Target, a transaldolase from Pseudomonadota: MTLGTAVYSASQGLLAALAGAKYVAPYVNRVDAQGGDGIRMVQELQTLLEHHAPDSMVLAASFKTPRQALDCLLAGCQAITLPLDVAQQMLNTPAVESAIEEV

Starting binder, a nanobody (VHH): EVQLVESGGGVVQPGGSLRLSCAASGFLFFLNPMSWVRQAPGKGPEWVSSISALNGKTLYADSVKGRFTISRDNSKNTLYLQMNSLRPEDTALYYCARDVIEDDKVYVTVSSQGTLVTVSS

The two are predicted to dock like this:
């Protein structure tokens, strides 16, 4: 069963929620790749749903980097969905090679 | 592989309570929003409730608001549904599901056996 839809602007997201979508999924990297501001879209959409469609949830999606995902979380996004590779990058710290001083 | 195993169903009288559990494996549970879906005899599937991955925001169908509570324990990879003030119309096979995005849609699919809840006198 379908619970929601991808959106590419905050206003599109509000209209989808008012039409009955339970999840509204702003595609962050897709918007950024087209020259938009995906994080700003998430912030605006979150605010719009809190005021006008509180029975719907933002599910931010389309991430290429851990920074994009973190910025959505810092912006207060209610939920994110991560591709496995981005999630692994967020969980894995590169092995920190100790600086070995020969002193 | 993704596996979801429901438990906690049973027979209960009207006004009673049950707590359903869903053990998840094969994916990073804490990153995934999750849902409960139910199917009453002779009816299509009905969305019941969803919970976000990180901040715990919840959504409920109007038919269960105030009576059902969805929760999760990410340390145990387990999803829960506390069902209070049960009514005969809550009789159904209950499934947990991972909420996925594919083809520009957010959806759930039922891929498990479910757990049967029967509410009768």
């Amino acid at each position: 069963m379908t619970l929601g839809t991808a959106v590419y602007s905050a206003s599109q997201g509000l209209l989808a929620a008012l039409a009955g979508a339970k999840y509204v999924a702003p595609y962050v990297n897709r918007v950024d790749a087209q020259g938009g501001d995906g994080i700003r879209m998430v912030q605006e959409l979150q605010t719009l749903l809190e005021h006008h469609a509180p029975d719907s949830m933002v599910l931010a999606a389309s991430f290429k980097t851990p920074r994009q995902a973190l910025d959505c979380l810092l912006a207060g996004c209610q939920a994110i969905t991560l591709p496995l590779d981005v999630a692994q990058q967020m969980l894995n710290t590169p092995a920190v090679e100790s600086a070995i001083e020969e002193v | 592989e993704v596996q979801l195993v429901e438990s906690g169903g049973g027979v209960v009288q009207p006004g009673g309570s049950l707590r359903l559990s869903c053990a998840a494996s094969g994916f990073l549970f804490f990153l995934n929003p999750m849902s409960w879906v139910r199917q009453a005899p002779g009816k299509g599937p009905e969305w019941v409730s969803s919970i976000s991955a990180l901040n715990g925001k919840t959504l409920y169908a109007d038919s269960v608001k105030g009576r059902f509570t969805i929760s999760r324990d990410n340390s145990k990879n387990t999803l829960y549904l506390q069902m209070n003030s049960l009514r005969p119309e809550d009789t159904a096979l209950y499934y947990c599901a991972r909420d996925v995005i594919e083809d520009d849609k957010v959806y759930v699919t039922v891929s498990s056996q479910g757990t049967l809840v029967t509410v009768s006198s």

The site is a largely hydrophobic surface built on the target's strands, including Leu3, Tyr23, Met57 and Leu59, with Lys22, Asp55 and Gln78 in adjoining loops. In the starting complex, the binder's backbone from Asp104 to Val108 pairs with the target's N-terminal segment, while binder residues between 52 and 59 rest around target Met57 and Gln78.

Numbering is sequential along each chain and follows no antibody scheme. All structures and effects on binding are computed, not measured.

## Step 1: P33V and V106A

In summary, P33V with V106A is a predicted setback. Binder Pro33 and Val106 both lie against target Leu59, and Val106 also meets target Gly4 and Tyr23. Alanine probably underfills this patch, but the variant cannot be placed reliably, and either substitution could be responsible.

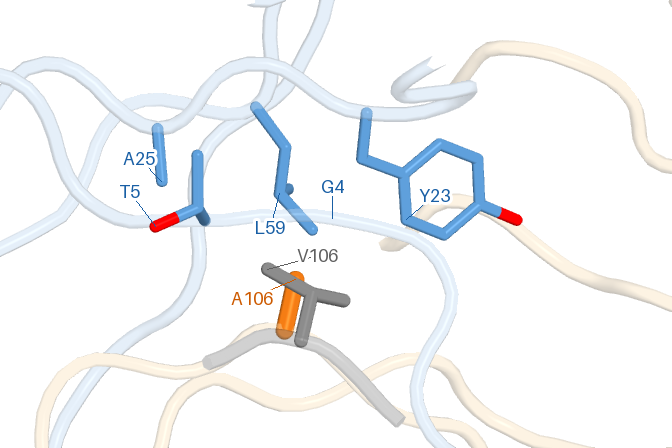
V106A near target Gly4, Tyr23 and Leu59, with the old side chain gray, the new one orange and target residues blue. Dashes in these pictures mark polar contacts in a single prediction; the text goes by what most predictions agree on, which may be fewer bonds.

## Step 2: S52W and N55T

If you make S52W and N55T, predicted binding falls steeply. Binder Ser52 sits against target Met57, and binder Asn55 against target Gln78. Tryptophan may be too large for the serine's place, though there is no dependable model of the variant to confirm it.

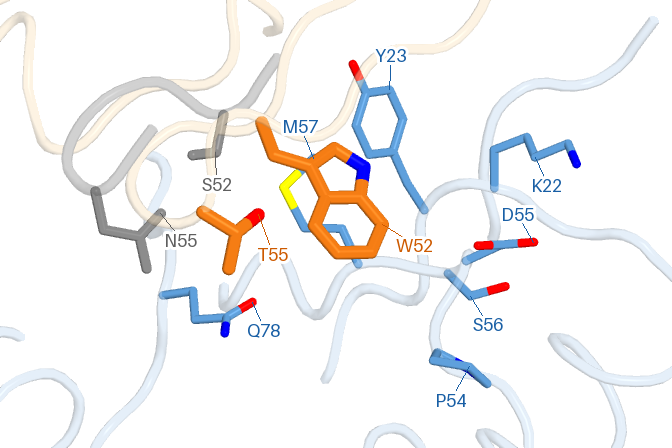
S52W and N55T near target Met57 and Gln78.

## Step 3: L54I and I101L

Here L54I and I101L raise predicted binding, and both are carried forward. Binder residue 54 stays on target Leu73, while binder residue 101 keeps target Tyr27 and Thr81 and trades target Leu59 for Ala25. Each substitution moves a branch without changing size, which suggests a gain in fit.

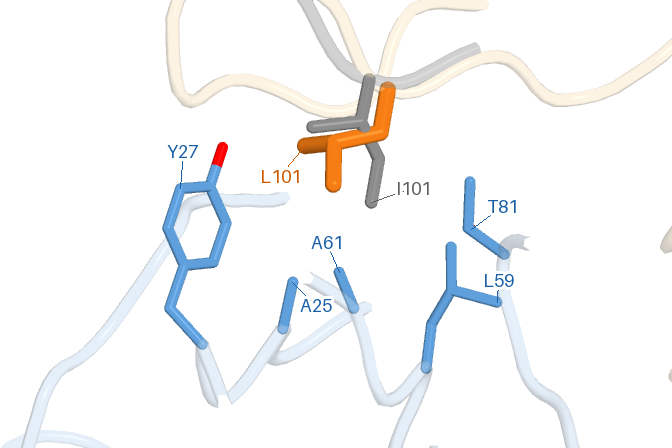
I101L among target Ala25, Tyr27, Leu59 and Thr81.

## Step 4: N55D and V108W

The variant with N55D and V108W loses predicted affinity against the best design so far. Binder Asp55 and Ile54 gain backbone hydrogen bonds to target Gln78, and binder Trp108 keeps the valine's contacts with target Met1 and Leu3. However, binder Val37 and Pro45 lose target Met1, perhaps because the large indole disturbs its seating.

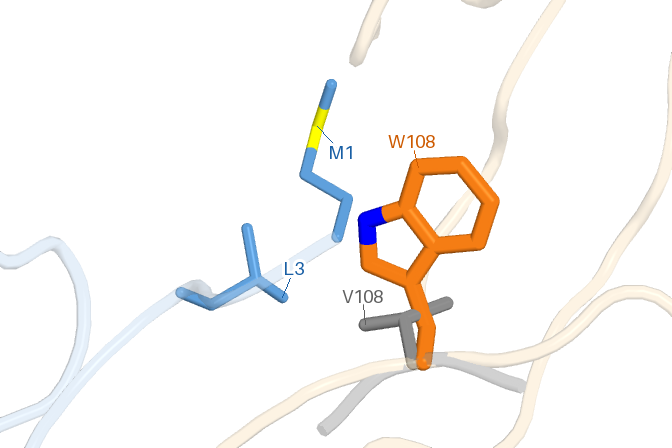
V108W beside target Met1 and Leu3.

## Step 5: S52E and D99Y

According to the prediction, S52E and D99Y make the binder far worse at holding the target. The first puts a charge beside target Met57, and the second removes the carboxylate that hydrogen-bonds to target Tyr23. Either could be costly, and the variant's own contacts are uncertain.

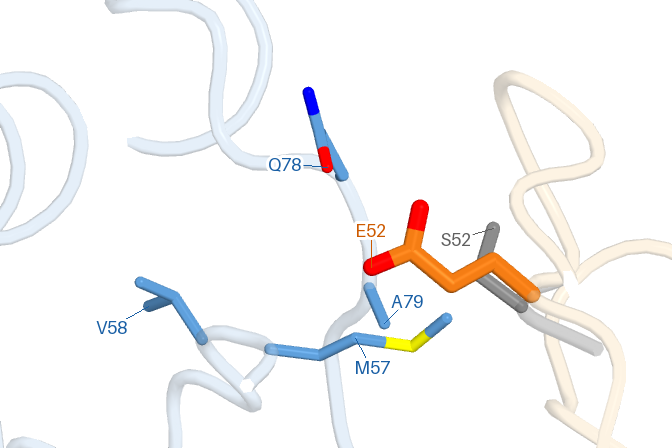
S52E near target Met57, Gln78 and Ala79.

## Step 6: S50H

S50H amounts to a large predicted setback. Binder Ser50 only grazes target Leu3 and Tyr23, but light contact need not mean spare room. The imidazole ring plausibly crowds this spot, although no trustworthy bound structure emerges.

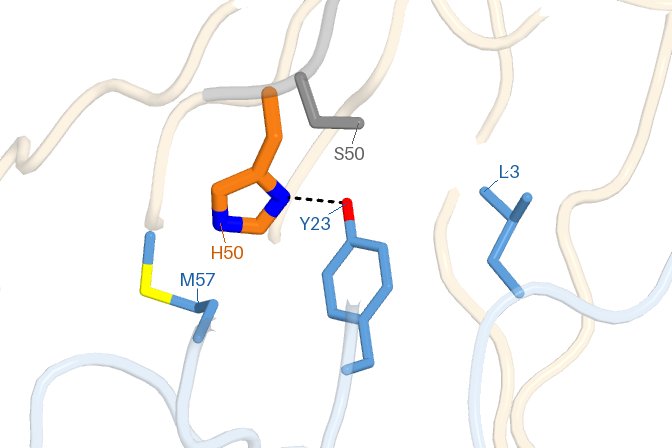
S50H near target Leu3, Tyr23 and Met57.

## Step 7: S35L and Y107M

If you make S35L and Y107M, computed binding drops sharply. Binder Leu35 remains at the margin of contact, while binder Met107 settles against target Thr2, which the tyrosine only brushed. Elsewhere, binder Ser50 gains a hydrogen bond to target Tyr23, but binder Leu31, Lys57 and Leu59 lose target Leu82, Met57 and Lys22, respectively. These mixed shifts do not clearly explain so large a loss.

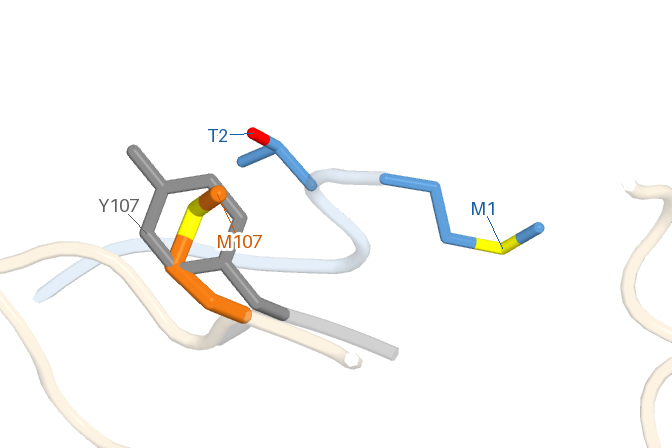
Y107M beside target Met1 and Thr2.

## Step 8: V106N and V108Y

Here V106N and V108Y greatly lower predicted binding and leave the bound arrangement unresolved. The binder's valines make backbone hydrogen bonds along target Met1, Leu3 and Gly4. Valine favors an extended backbone and hydrophobic neighbors, so polar asparagine and bulky tyrosine may each fit poorly.

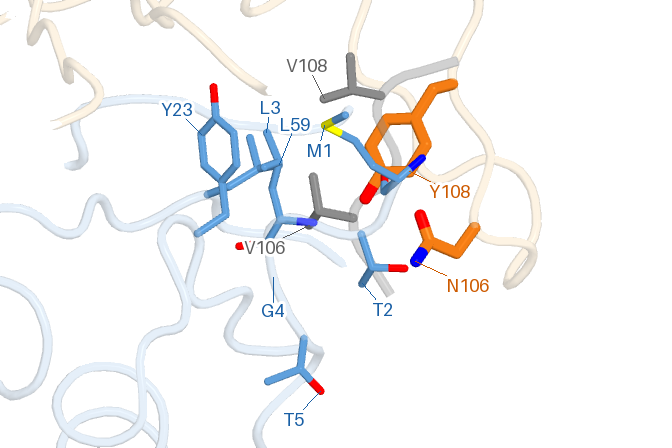
V106N and V108Y laid onto the earlier design's pose, near target Met1, Leu3, Gly4 and Tyr23.

## Step 9: K57R and L59I

The variant with K57R and L59I is about level in predicted affinity and is not carried forward. Binder Ile59 preserves the leucine's contacts with target Lys22, Asp55, Ser56 and Met57. Binder Arg57 stays on target Met57 but gives up target Gln78 and a hydrogen bond to the backbone of target Pro54. Conserving charge and hydrophobic bulk appears to suffice.

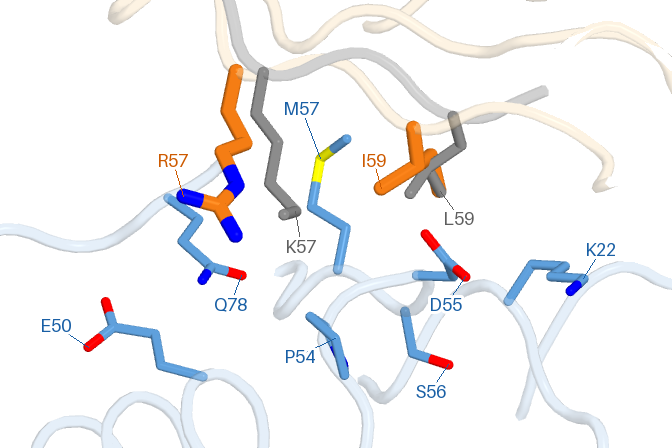
K57R and L59I near target Lys22, Pro54, Asp55 and Met57.

## Step 10: V106H

According to the prediction, V106H leaves the binder much less able to hold the target. Binder Val106 nestles against target Gly4, Tyr23 and Leu59, where histidine is probably too large and polar. Its actual placement is uncertain, but this substitution alone is enough for the loss.

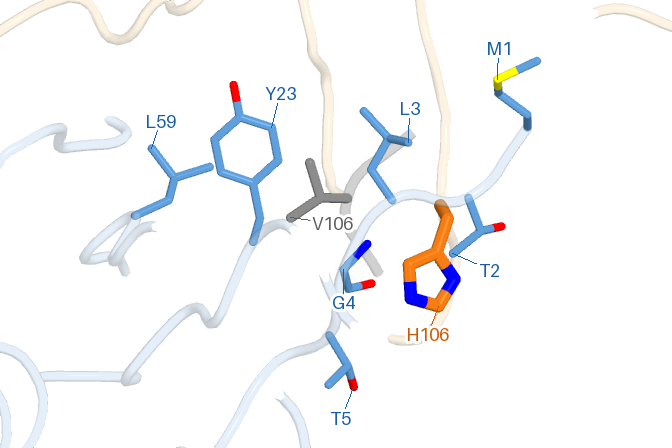
V106H laid onto the earlier design's pose, near target Gly4, Tyr23 and Leu59.

## Step 11: A53G

A53G is a predicted improvement and joins the best design so far. Neither alanine nor glycine makes lasting contact with the target, so contacts do not explain the gain. Glycine's backbone freedom may help the neighboring binder residues settle.

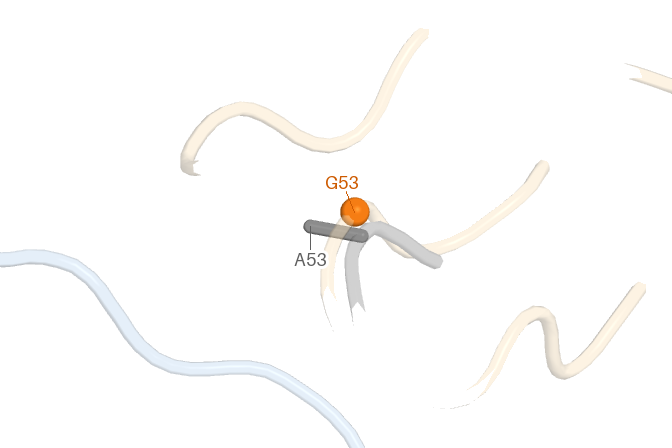
A53G, with no target residue close enough to be drawn.

## Step 12: L101I

If you make L101I, predicted binding goes down. Restoring isoleucine keeps target Tyr27 and Thr81 but loses target Ala25. This isolates one substitution from step 3 and suggests that leucine's shape suits the surface better.

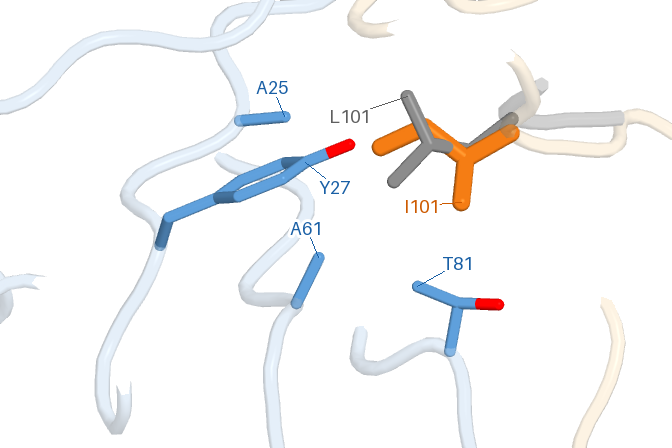
L101I among target Ala25, Tyr27 and Thr81.

## Step 13: I54V and T109E

Here I54V and T109E raise predicted binding, and both are kept. Binder Val54 touches target Leu73 as well as Ala79 and Ile80, the isoleucine's partners in the preceding design. Binder residue 109 has no stable target contact before or after. Binder Trp47 gains target Met1, while binder Leu101 loses target Ala25, so that contact seems dispensable. Better seating of valine is plausible, but its share cannot be separated from the glutamate's.

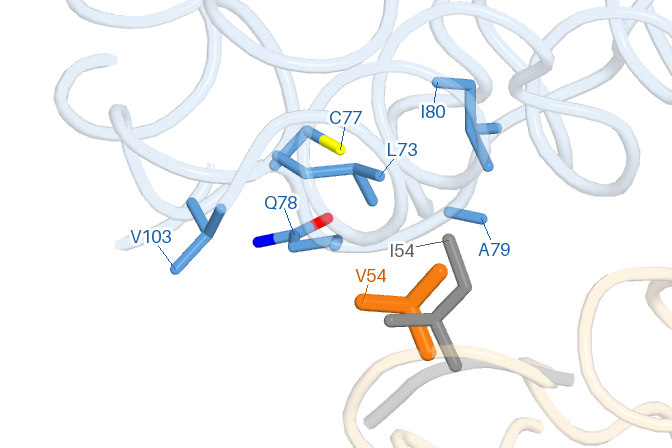
I54V against target Leu73, Ala79 and Ile80.

## Step 14: V54L and V108F

The variant with V54L and V108F shows a large loss of predicted affinity. Binder Leu54 keeps the valine's partners. Binder Phe108 still touches target Met1 and Leu3 but loses the backbone hydrogen bond to Met1, which also parts from binder Val37. The resemblance to step 4 suggests trouble with aromatic bulk at 108, although neither step isolates it.

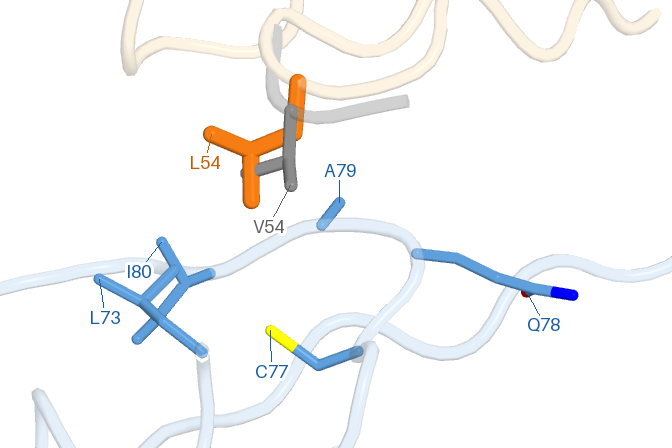
V54L against target Leu73, Ala79 and Ile80.

## Step 15: K105G

According to the prediction, K105G greatly weakens the binder's hold. Binder Lys105 rests on target Thr2, whereas glycine merely skims target Gly4 to Ala6 and Tyr27. Besides removing that packing, glycine may loosen the binder segment that pairs with the target's backbone.

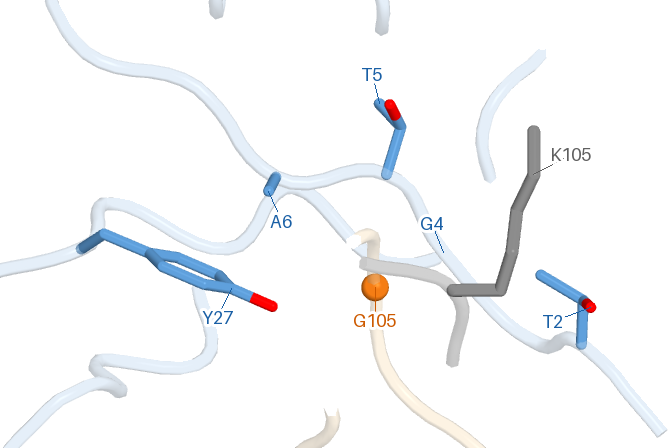
K105G near target Thr2, Gly4, Ala6 and Tyr27.

## Step 16: S52E

S52E alone is a large predicted setback. In the best design so far, binder Ser52 touches target Met57 and hydrogen-bonds to the backbone of target Gln78. Glutamate loses that bond and lies against target Met57 and Ala79, nonpolar neighbors that probably compensate poorly for its charge.

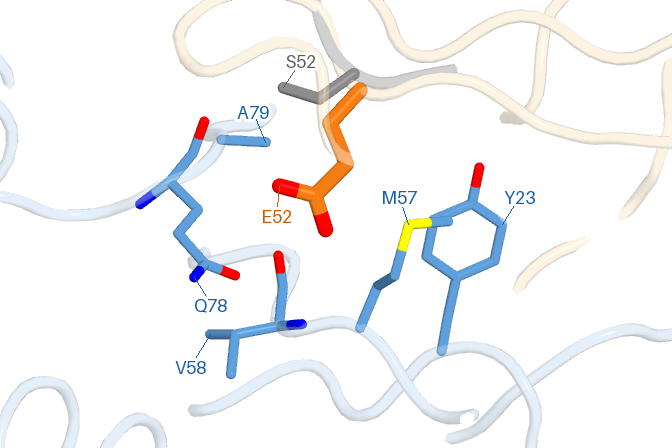
S52E among target Tyr23, Met57, Gln78 and Ala79.

## Step 17: D99S

If you make D99S, predicted binding falls a long way. Binder Asp99 lies against target Tyr23 and hydrogen-bonds to it. The shorter, neutral serine probably cannot replace that interaction, though the modelled complex is too uncertain to show this.

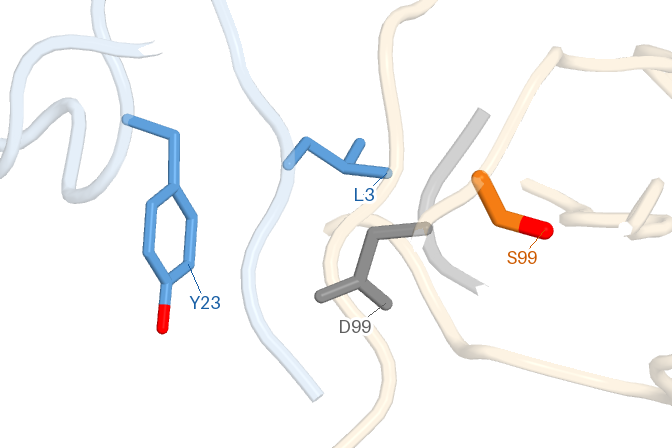
D99S near target Leu3 and Tyr23.

## The final design and what the site favors

The best design overall comes from step 13: EVQLVESGGGVVQPGGSLRLSCAASGFLFFLNPMSWVRQAPGKGPEWVSSISGVNGKTLYADSVKGRFTISRDNSKNTLYLQMNSLRPEDTALYYCARDVLEDDKVYVEVSSQGTLVTVSS

It differs from the start by A53G, L54V, I101L and T109E, and is predicted to bind far better.

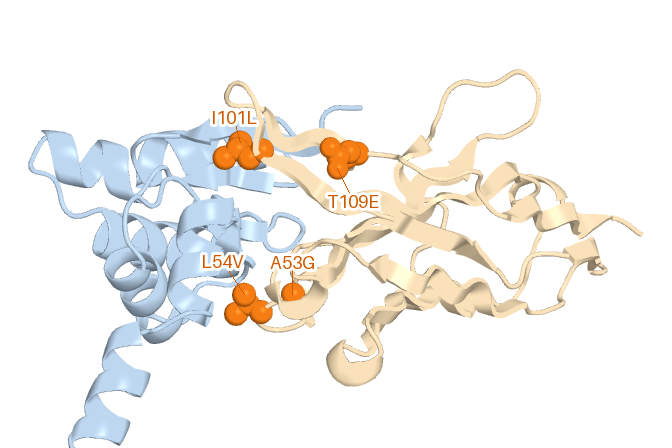
The final complex, with the target pale blue, the binder pale orange and side chains that differ from the start as orange spheres.

The predictions favor a binder whose Asp104, Val106 and Val108 pair through their backbone with the target's N-terminal segment, with Lys105 resting on target Thr2. Compact hydrophobic side chains suit binder positions 106 and 108. Binder Asp99 is favored opposite target Tyr23, and leucine is preferred to isoleucine at binder position 101.

Around target Met57 and Gln78, the predictions favor small binder residues: serine at 50 and 52, glycine at 53, and valine at 54, though that valine is introduced only together with Glu109. Binder positions 57 and 59 tolerate a conservative pair of substitutions.

The clearest things to avoid in the binder are histidine at 50 or 106, glutamate at 52, serine at 99 and glycine at 105. Aromatic residues at 108 also appear unfavorable, on the weaker evidence of paired substitutions.